The target is Peptidase M15A C-terminal domain-containing protein, possibly one domain of the full protein.
Target sequence: MEFISDHITLAEATYSPKAIALGYKNTPGAEELKNMKLLATNVYEPLRAGLGNHPLKINSFFRSELLNQAIGGANGSQHVQGQAIDLDGLSCTNANIFHYIKENLVFDKLIWEFGTNKNPDWVHVSYNSNGNRKQILVGTKVKGKTIYKTYSNAK
Starting binder, a minibinder of 86 residues: MKEELRESLKNVKNPEELVEKAEKVLKKFGFEIIKAEDAVSNLFEIKARNEKGESVQILLNKEKRTVYVFYYDSEGIPELLFKIKL

Structure prediction before any mutation:
């Protein structure tokens, strides 16, 4: 069994029901795998520990280019580089995940994906060992289109 | 639930019938459909969840005419239960 980090296996990080249903391989190359290990070690594991060592649901981690296109992912998505992960809380809220990352960790991009102003539908976070911008965004739907805006702290 | 879903879904003709038949079995086992819609790339997706935090995901590949049924435990770990060629 190959591990990306202490609590993530390669199998979990690449498992995709949609890839299976489409007949697509979803296998990272060496560079993507290196990026996945860095994200897992620098973001996922500290996050998990900081929230009480309870499992976090991995909605999406690595996506091959073909899979990313097939599921409507953005061109240039960091998931294709192994640099992004989408998470849901199981024993905590997605807002807890978002705020813990925002306040405590180094990241390239952190996104409050949809939901309400109290809780997102999921949390997207990316990590780039060559440079982390600490961009914080909110994804919303306007006329069926996804729009990203800068996250604003409540006063 | 696996065998009842397999039996119920094996003669489905279209997405509307898939939803109808899946919901009947899923509801019997405490799952409620939270999503049923076209996805990109010729997939139709159904997601259902119960009060224990378990989930079922049904993907219809319209081009291959194949239904895939996945189960997620309460920790979000997926498993392919079965697939059916229609």
């Amino acid at each position: 069994m190959e591990f990306i980090s202490d609590h993530i296996t390669l199998a979990e990080a690449t498992y995709s029901p949609k890839a299976i249903a489409l007949g697509y391989k979803n296998t990272p190359g060496a560079e993507e795998l290196k990026n996945m290990k860095l994200l897992a070690t620098n973001v996922y594991e500290p996050l998990r520990a900081g929230l009480g060592n309870h499992p976090l649901k991995i909605n999406s981690f690595f996506r091959s280019e073909l899979l990313n296109q097939a599921i409507g992912g953005a061109n240039g998505s960091q998931h294709v580089q192994g640099q992004a992960i989408d998470l849901d809380g199981l024993s905590c809220t997605n807002a807890n995940i978002f705020h813990y990352i925002k306040e405590n960790l180094v990241f390239d991009k952190l996104i409050w994906e949809f939901g309400t102003n109290k809780n997102p539908d999921w949390v997207h976070v990316s990590y780039n060992s060559n440079g982390n911008r600490k961009q914080i965004l909110v994804g919303t739907k306007v006329k069926g289109k996804t729009i990203y805006k800068t996250y604003s702290n409540a006063k | 639930m696996k065998e009842e879903l397999r039996e119920s879904l094996k003669n489905v003709k279209n997405p509307e019938e898939l939803v109808e038949k899946a919901e009947k079995v899923l509801k019997k086992f405490g799952f409620e459909i939270i999503k049923a819609e076209d996805a990109v790339s010729n997939l139709f997706e159904i997601k259902a969840r119960n009060e224990k935090g378990e989930s079922v995901q049904i993907l219809l590949n319209k081009e291959k005419r194949t239904v895939y049924v996945f189960y997620y435990d309460s920790e979000g770990i997926p498993e392919l239960l079965f697939k059916i060629k229609l």
Everything said here about structure and binding is computed; none of it has been measured.

The first step is L80Y, on strand 5 of the binder. The binder with L80Y is predicted to match the starting design, so the start stays the best design so far. The original Leu80 only grazes the target's Tyr15. The new Tyr80 rests against the target's Ile20 instead, and the binder's Tyr72 picks up contact with the target's Tyr15. Those extra contacts bring no predicted gain, and they don't tell us why.

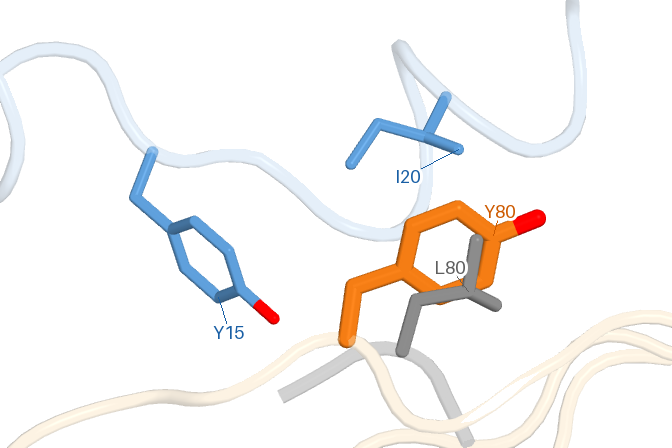
Close-up of L80Y, with the old side chain in gray, the new one in orange, and the target's Tyr15 and Ile20 in blue. Each close-up shows one of several predicted models, with close polar atoms joined by dashes; the description keeps to bonds found in a majority of the models.

The next step is Y68L, on strand 4. The model suggests that Y68L leaves affinity for the target lower than before, and the edit is dropped. Tyr68 lies against the target's Ile20 and Ala21, and Leu68 touches the same two residues. So the list of partners doesn't explain the loss. What does change is the side chain: leucine is smaller and has no aromatic ring, and that may be what costs the binder here.

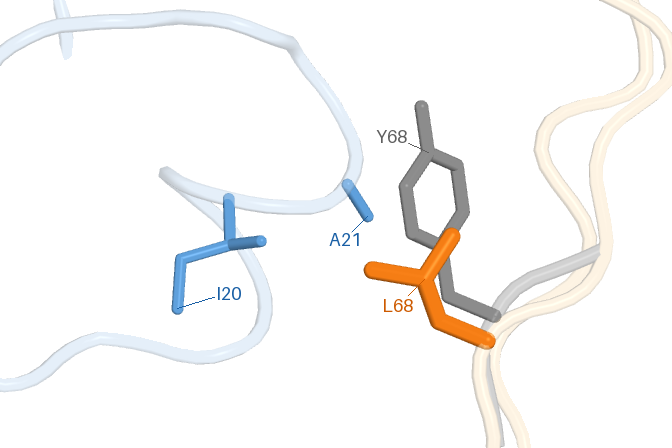
Close-up of Y68L beside the target's Ile20 and Ala21.

Now F70I, also on strand 4. In this binder, F70I is not predicted to alter binding, and the best design so far stays as it was. Phe70 sits among the target's Tyr15, Pro17 and Ile20. Ile70 keeps only Pro17. On paper that is a real loss of contact, yet the prediction holds level, and the contacts don't say why.

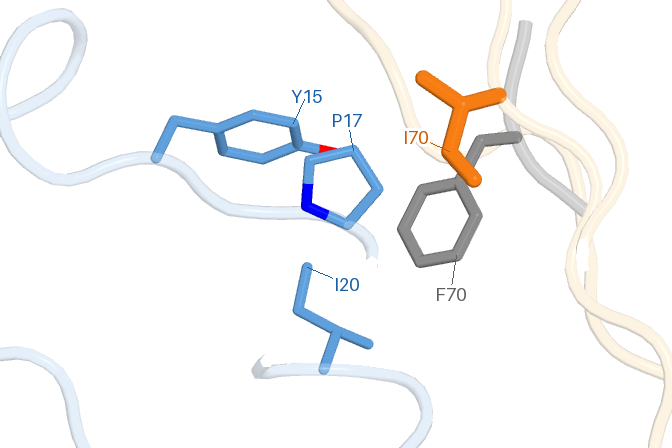
Close-up of F70I with the target's Tyr15, Pro17 and Ile20.

We move to strand 5 for P78T. The predicted annotation for P78T is affinity-reducing, so proline stays. Pro78 rests on the target's Tyr15, and Thr78 does too. The contact survives, but its character changes: threonine carries a polar hydroxyl where proline offers only a greasy surface to an aromatic ring. That may be part of the cost, though the contacts alone don't settle it.

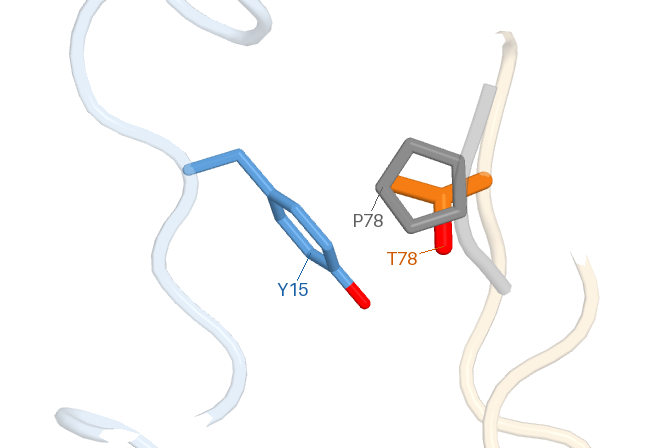
Close-up of P78T at the target's Tyr15.

The next step is L59R, on strand 3. When L59R is applied, contact with the target should weaken, and by a large margin; the edit is not kept. Leu59 sits against the target's Pro17, Lys18 and Ala21. With arginine there, the model places the binder differently on the target. Arg59 now lies near the target's Asn53 and His54, hydrogen-bonding to the backbone of Asn53 and to His54, but it also comes close to the target's Arg48, another positive charge. A likely reason for the loss is that a long, charged side chain can't replace leucine in a mostly apolar spot that already has a lysine beside it.

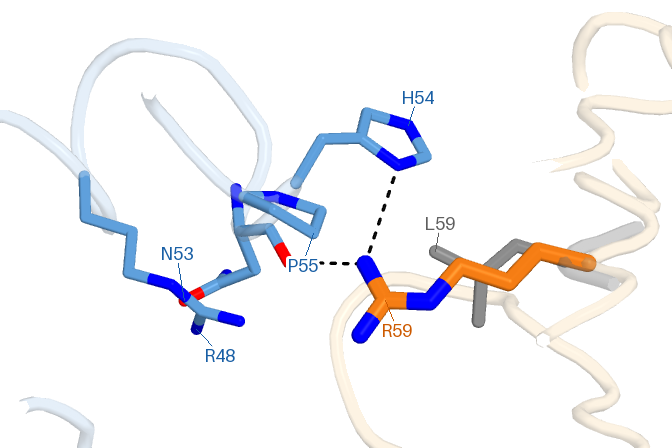
Close-up of L59R, with the old binder laid onto the new pose and the target's Arg48, Asn53, His54 and Pro55 drawn.

Back to position 80, this time with L80V. The binder with L80V is expected to perform on a par with the best design so far, which stays unchanged. Val80 makes only marginal contact with the target's Tyr15 and Ile20, much as Leu80 did with Tyr15. Around it, the binder's Tyr72 gains the target's Tyr15 while the binder's Phe70 loses it. Leucine, tyrosine and valine all come out about level here, which suggests that this position has little say in binding.

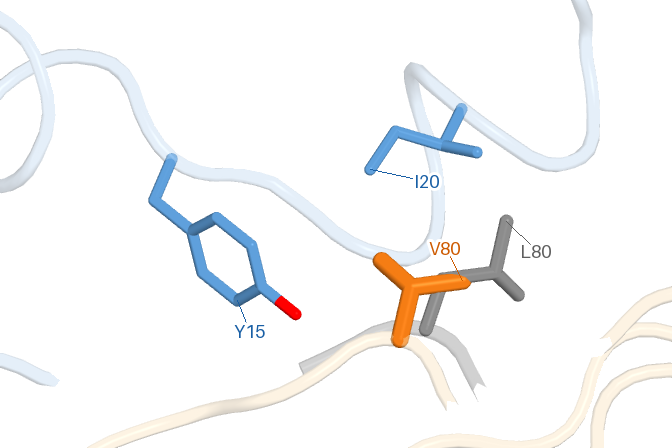
Close-up of L80V with the target's Tyr15 and Ile20.

The next step is V40T, on strand 1. The model suggests that V40T leaves affinity for the target about where it was, and valine stays. Val40 touches the target's Ala70, Ile71 and Gly72, and Thr40 keeps only Ile71. The neighboring Ser41 of the binder also loses its hydrogen bond to the backbone of the target's Ala70. Threonine is close to valine in size but more polar. Why the lost contacts cost nothing in the prediction isn't clear from the structure.

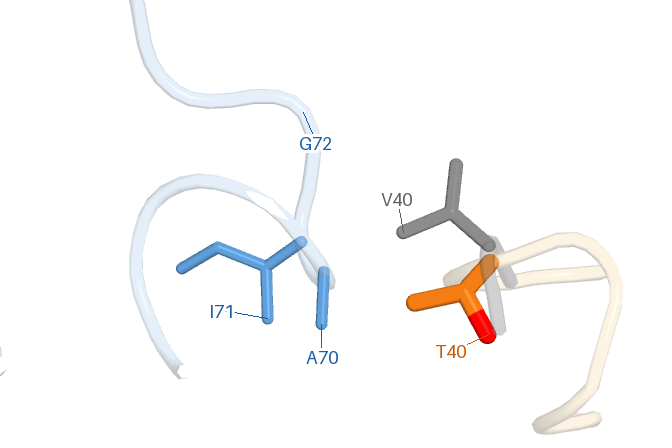
Close-up of V40T with the target's Ala70, Ile71 and Gly72.

Now a second edit at position 68, Y68M. In this binder, Y68M is predicted to reduce binding, so tyrosine stays. Tyr68 had the target's Ile20 and Ala21; Met68 ends up against the target's His54, because the whole binder settles in another place. Like leucine, methionine is apolar but has no ring. With both replacements predicted to be worse, the aromatic side chain looks like the feature worth keeping.

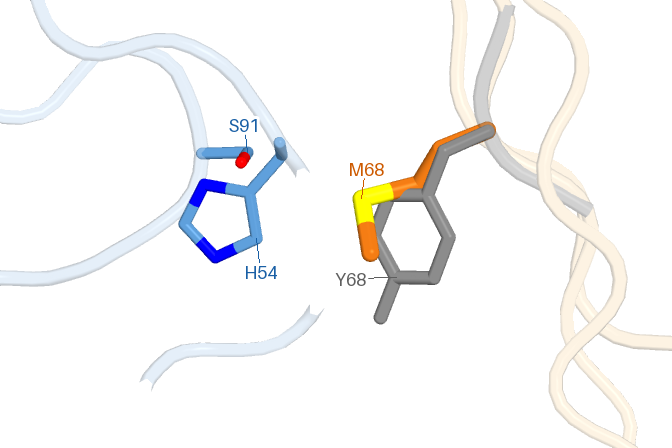
Close-up of Y68M, with the old binder laid onto the new pose and the target's His54 and Ser91 drawn.

The next step is E79Q, on strand 5. The predicted annotation for E79Q is affinity-neutral, and the best design so far carries on without it. Glu79 has only a slight brush with the target's Tyr15, and Gln79 has the same. The edit removes a negative charge and keeps the size about equal. Since Glu79 has no charged partner on the target, it makes sense that losing the charge changes little.

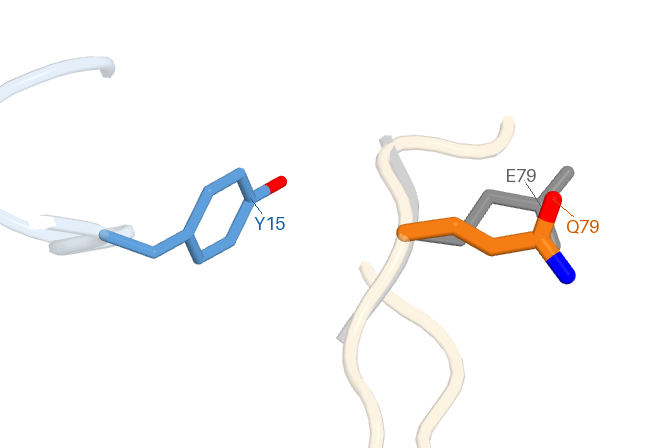
Close-up of E79Q near the target's Tyr15.

Next comes Y72K, on strand 4. When Y72K is applied, contact with the target should weaken, and tyrosine is kept. Tyr72 makes light contact with the target's Pro17, while Lys72 has no steady partner at all. There are gains nearby: the binder's Ile77 reaches the target's Glu12 and Tyr15, and the backbone of the binder's Pro78 hydrogen-bonds to the target's Tyr15. They don't make up the difference in the prediction. One plausible reason is that a charged, flexible lysine is a poor stand-in for an aromatic ring near a proline.

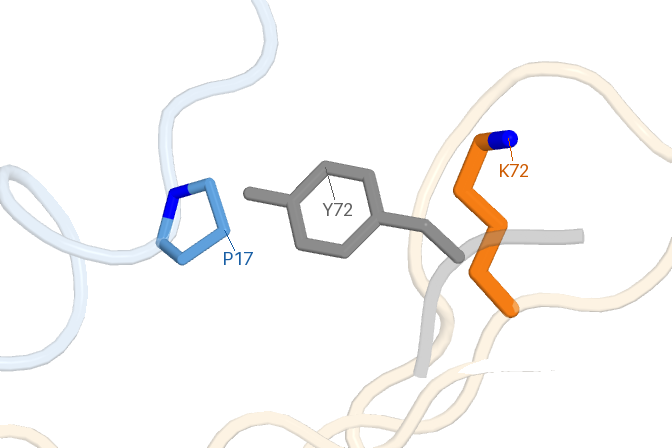
Close-up of Y72K by the target's Pro17.

We return to position 79 with E79N. The binder with E79N is predicted to match the best design so far, which again stays as it is. Asn79 is shorter than glutamate and uncharged, and it still just brushes the target's Tyr15. Together with E79Q, this suggests that neither the charge nor the exact length of this side chain matters much.

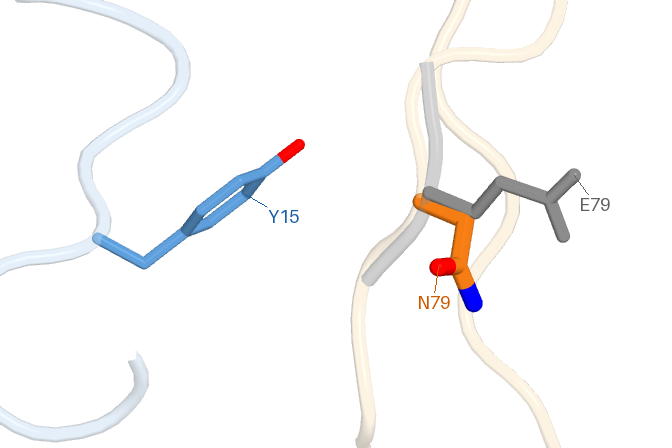
Close-up of E79N near the target's Tyr15.

Now position 70 again, with F70Y. The model suggests that F70Y leaves affinity for the target far lower than before, and phenylalanine stays. The edit keeps the ring and adds one hydroxyl. Tyr70 holds on to the target's Pro17 but loses Tyr15 and Ile20. Here is the puzzle: Ile70 showed that same pattern of contacts and came out level. So the lost contacts can't be the whole story, and the structure doesn't supply the rest.

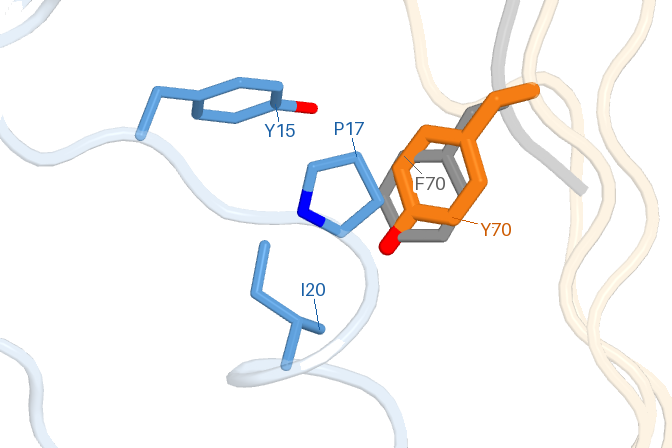
Close-up of F70Y with the target's Tyr15, Pro17 and Ile20.

The same position takes F70L next. In this binder, F70L is predicted to reduce binding sharply, and it is not carried forward. Leu70 also keeps the target's Pro17 and gives up Tyr15 and Ile20. Leucine and isoleucine are equally greasy and contain the same atoms, yet one is predicted to be far worse and the other about equal. The contacts don't separate them, so it's best to call this position sensitive and leave the cause open.

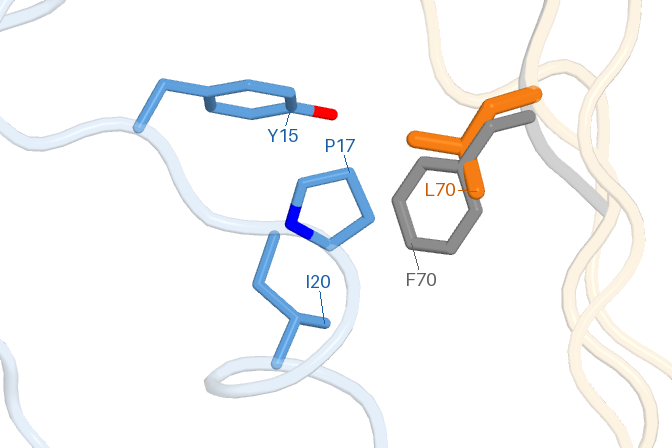
Close-up of F70L with the target's Tyr15, Pro17 and Ile20.

The next step is L43K, on strand 2. The predicted annotation for L43K is affinity-reducing, and leucine stays. Leu43 lies against the target's Lys18 and Leu22. With lysine, the binder is modelled in a different place, and Lys43 sits on the target's Gly52. The likely reason is charge: the original site would put a second positive group beside the target's Lys18, and would give Leu22 a less greasy partner.

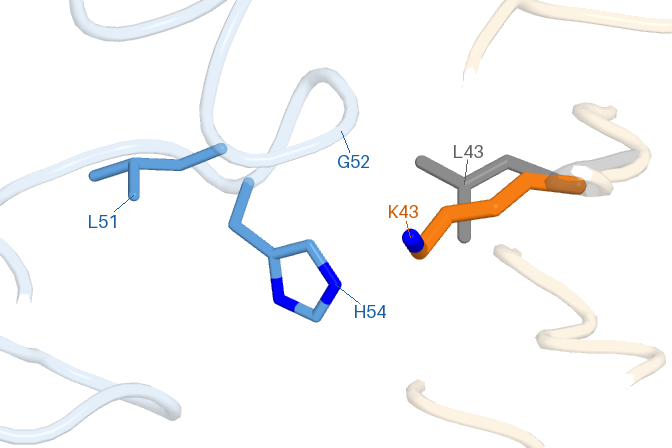
Close-up of L43K, with the old binder laid onto the new pose and the target's Leu51, Gly52 and His54 drawn.

Back on strand 5, we try P78W. When P78W is applied, contact with the target should weaken severely, so proline stays again. Trp78 still meets the target's Tyr15, but the binder shifts on the target, and the binder's Phe70 loses its own contact with Tyr15. Tryptophan is far larger than proline, and that bulk may be what pushes things out of place.

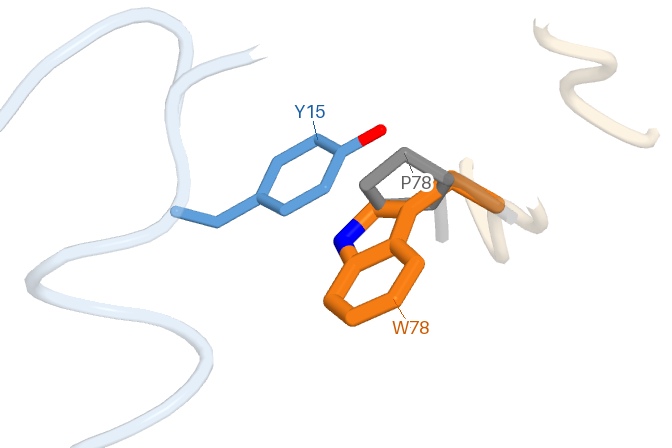
Close-up of P78W at the target's Tyr15.

The next step is Q57M, on strand 3. The binder with Q57M is predicted to outbind the best design so far, and it becomes the new best. Gln57 only skims the target's Pro17, while Met57 settles firmly against it. The probable reason is simple: an apolar side chain suits a proline surface better than a polar amide does.

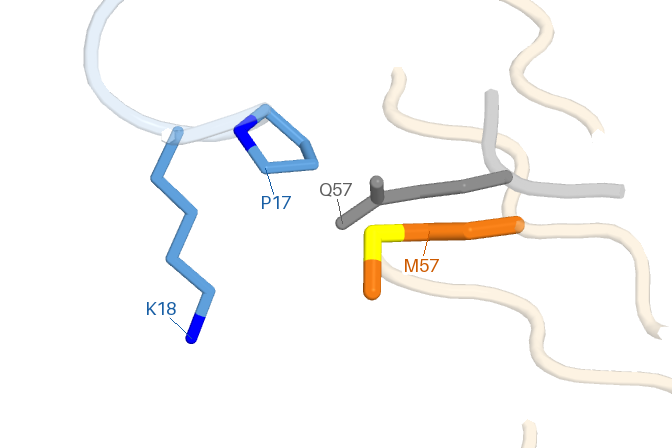
Close-up of Q57M with the target's Pro17 and Lys18.

Keeping Q57M, we add G53A, also on strand 3. The model suggests that G53A leaves affinity for the target higher than before, so the best design so far now carries both edits. Gly53 has no side chain and comes only marginally close to the target's Leu90. Ala53 adds a single methyl group, and it rests on that leucine. A small apolar addition next to an apolar residue is a reasonable explanation for the gain.

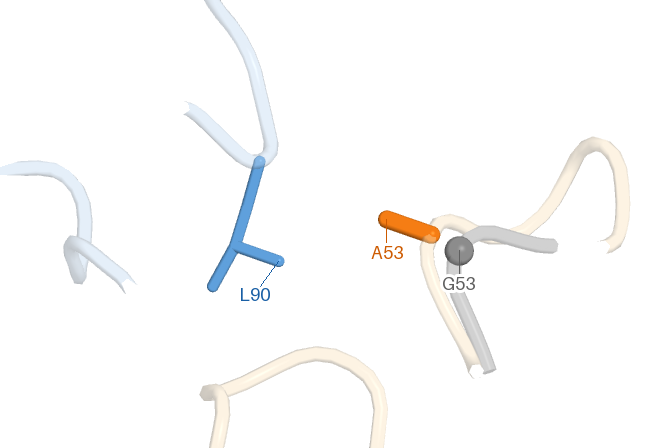
Close-up of G53A at the target's Leu90.

On top of those two edits comes S55R, on the same strand. In this binder, S55R is predicted to reduce binding by a wide margin, and serine is kept. Ser55 hydrogen-bonds to the target's Lys57. Arg55 loses that bond and leans on Lys57 instead, bringing two positive charges together. It does gain a salt bridge with the target's Asp88, but that doesn't rescue the prediction. The clash of like charges is the likeliest cost.

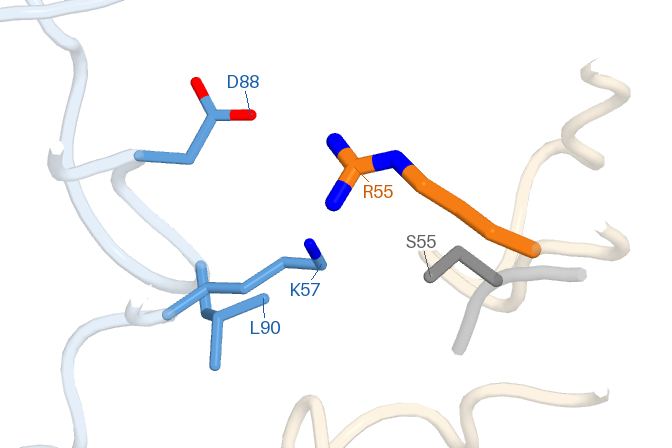
Close-up of S55R with the target's Lys57, Asp88 and Leu90.

So the overall best is the starting design with Q57M+G53A, predicted to bind far better than the start.
Final binder sequence: MKEELRESLKNVKNPEELVEKAEKVLKKFGFEIIKAEDAVSNLFEIKARNEKAESVMILLNKEKRTVYVFYYDSEGIPELLFKIKL

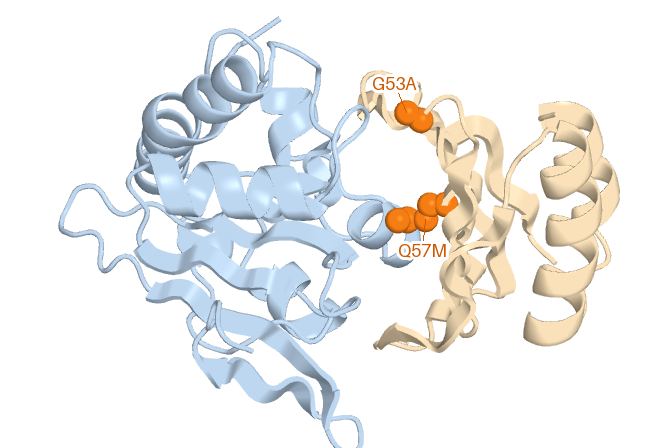
The whole final complex, with the target in pale blue, the binder in pale orange, and the side chains that differ from the start as orange spheres.

What does this target want from a binder? The predictions favor a mostly apolar face laid against the target's Tyr15, Pro17, Ile20, Ala21 and Leu22. On the binder, Leu43 and Leu59 serve that face, and a positive charge at either position is predicted to hurt. Position 57 favors methionine against Pro17, and position 53 favors a small methyl against Leu90.

Position 68 favors tyrosine over the apolar, ringless side chains tried there. Position 72 also favors tyrosine, at least over lysine. At position 78, proline is favored over both a small polar residue and a very large aromatic one. Position 70 calls for caution: phenylalanine is the safe choice, isoleucine looks equal, and tyrosine and leucine look much worse, for reasons the contacts don't reveal.

Charge needs care around the target's lysines. Ser55 is favored beside Lys57, where arginine is predicted to be costly even with a new salt bridge. Glu45 pairs with the target's Lys18, while Ser41 and Asn61 hydrogen-bond to the backbone of the target's Ala70 and Ala21. None of those three was edited directly, so their value is inferred from the modelled contacts alone.

Finally, positions 40, 79 and 80 tolerate the changes tried there, which makes them reasonable places to adjust other properties. The two gains came from small apolar additions where the binder had only been skimming the target, and the predictions favor looking for more places like that.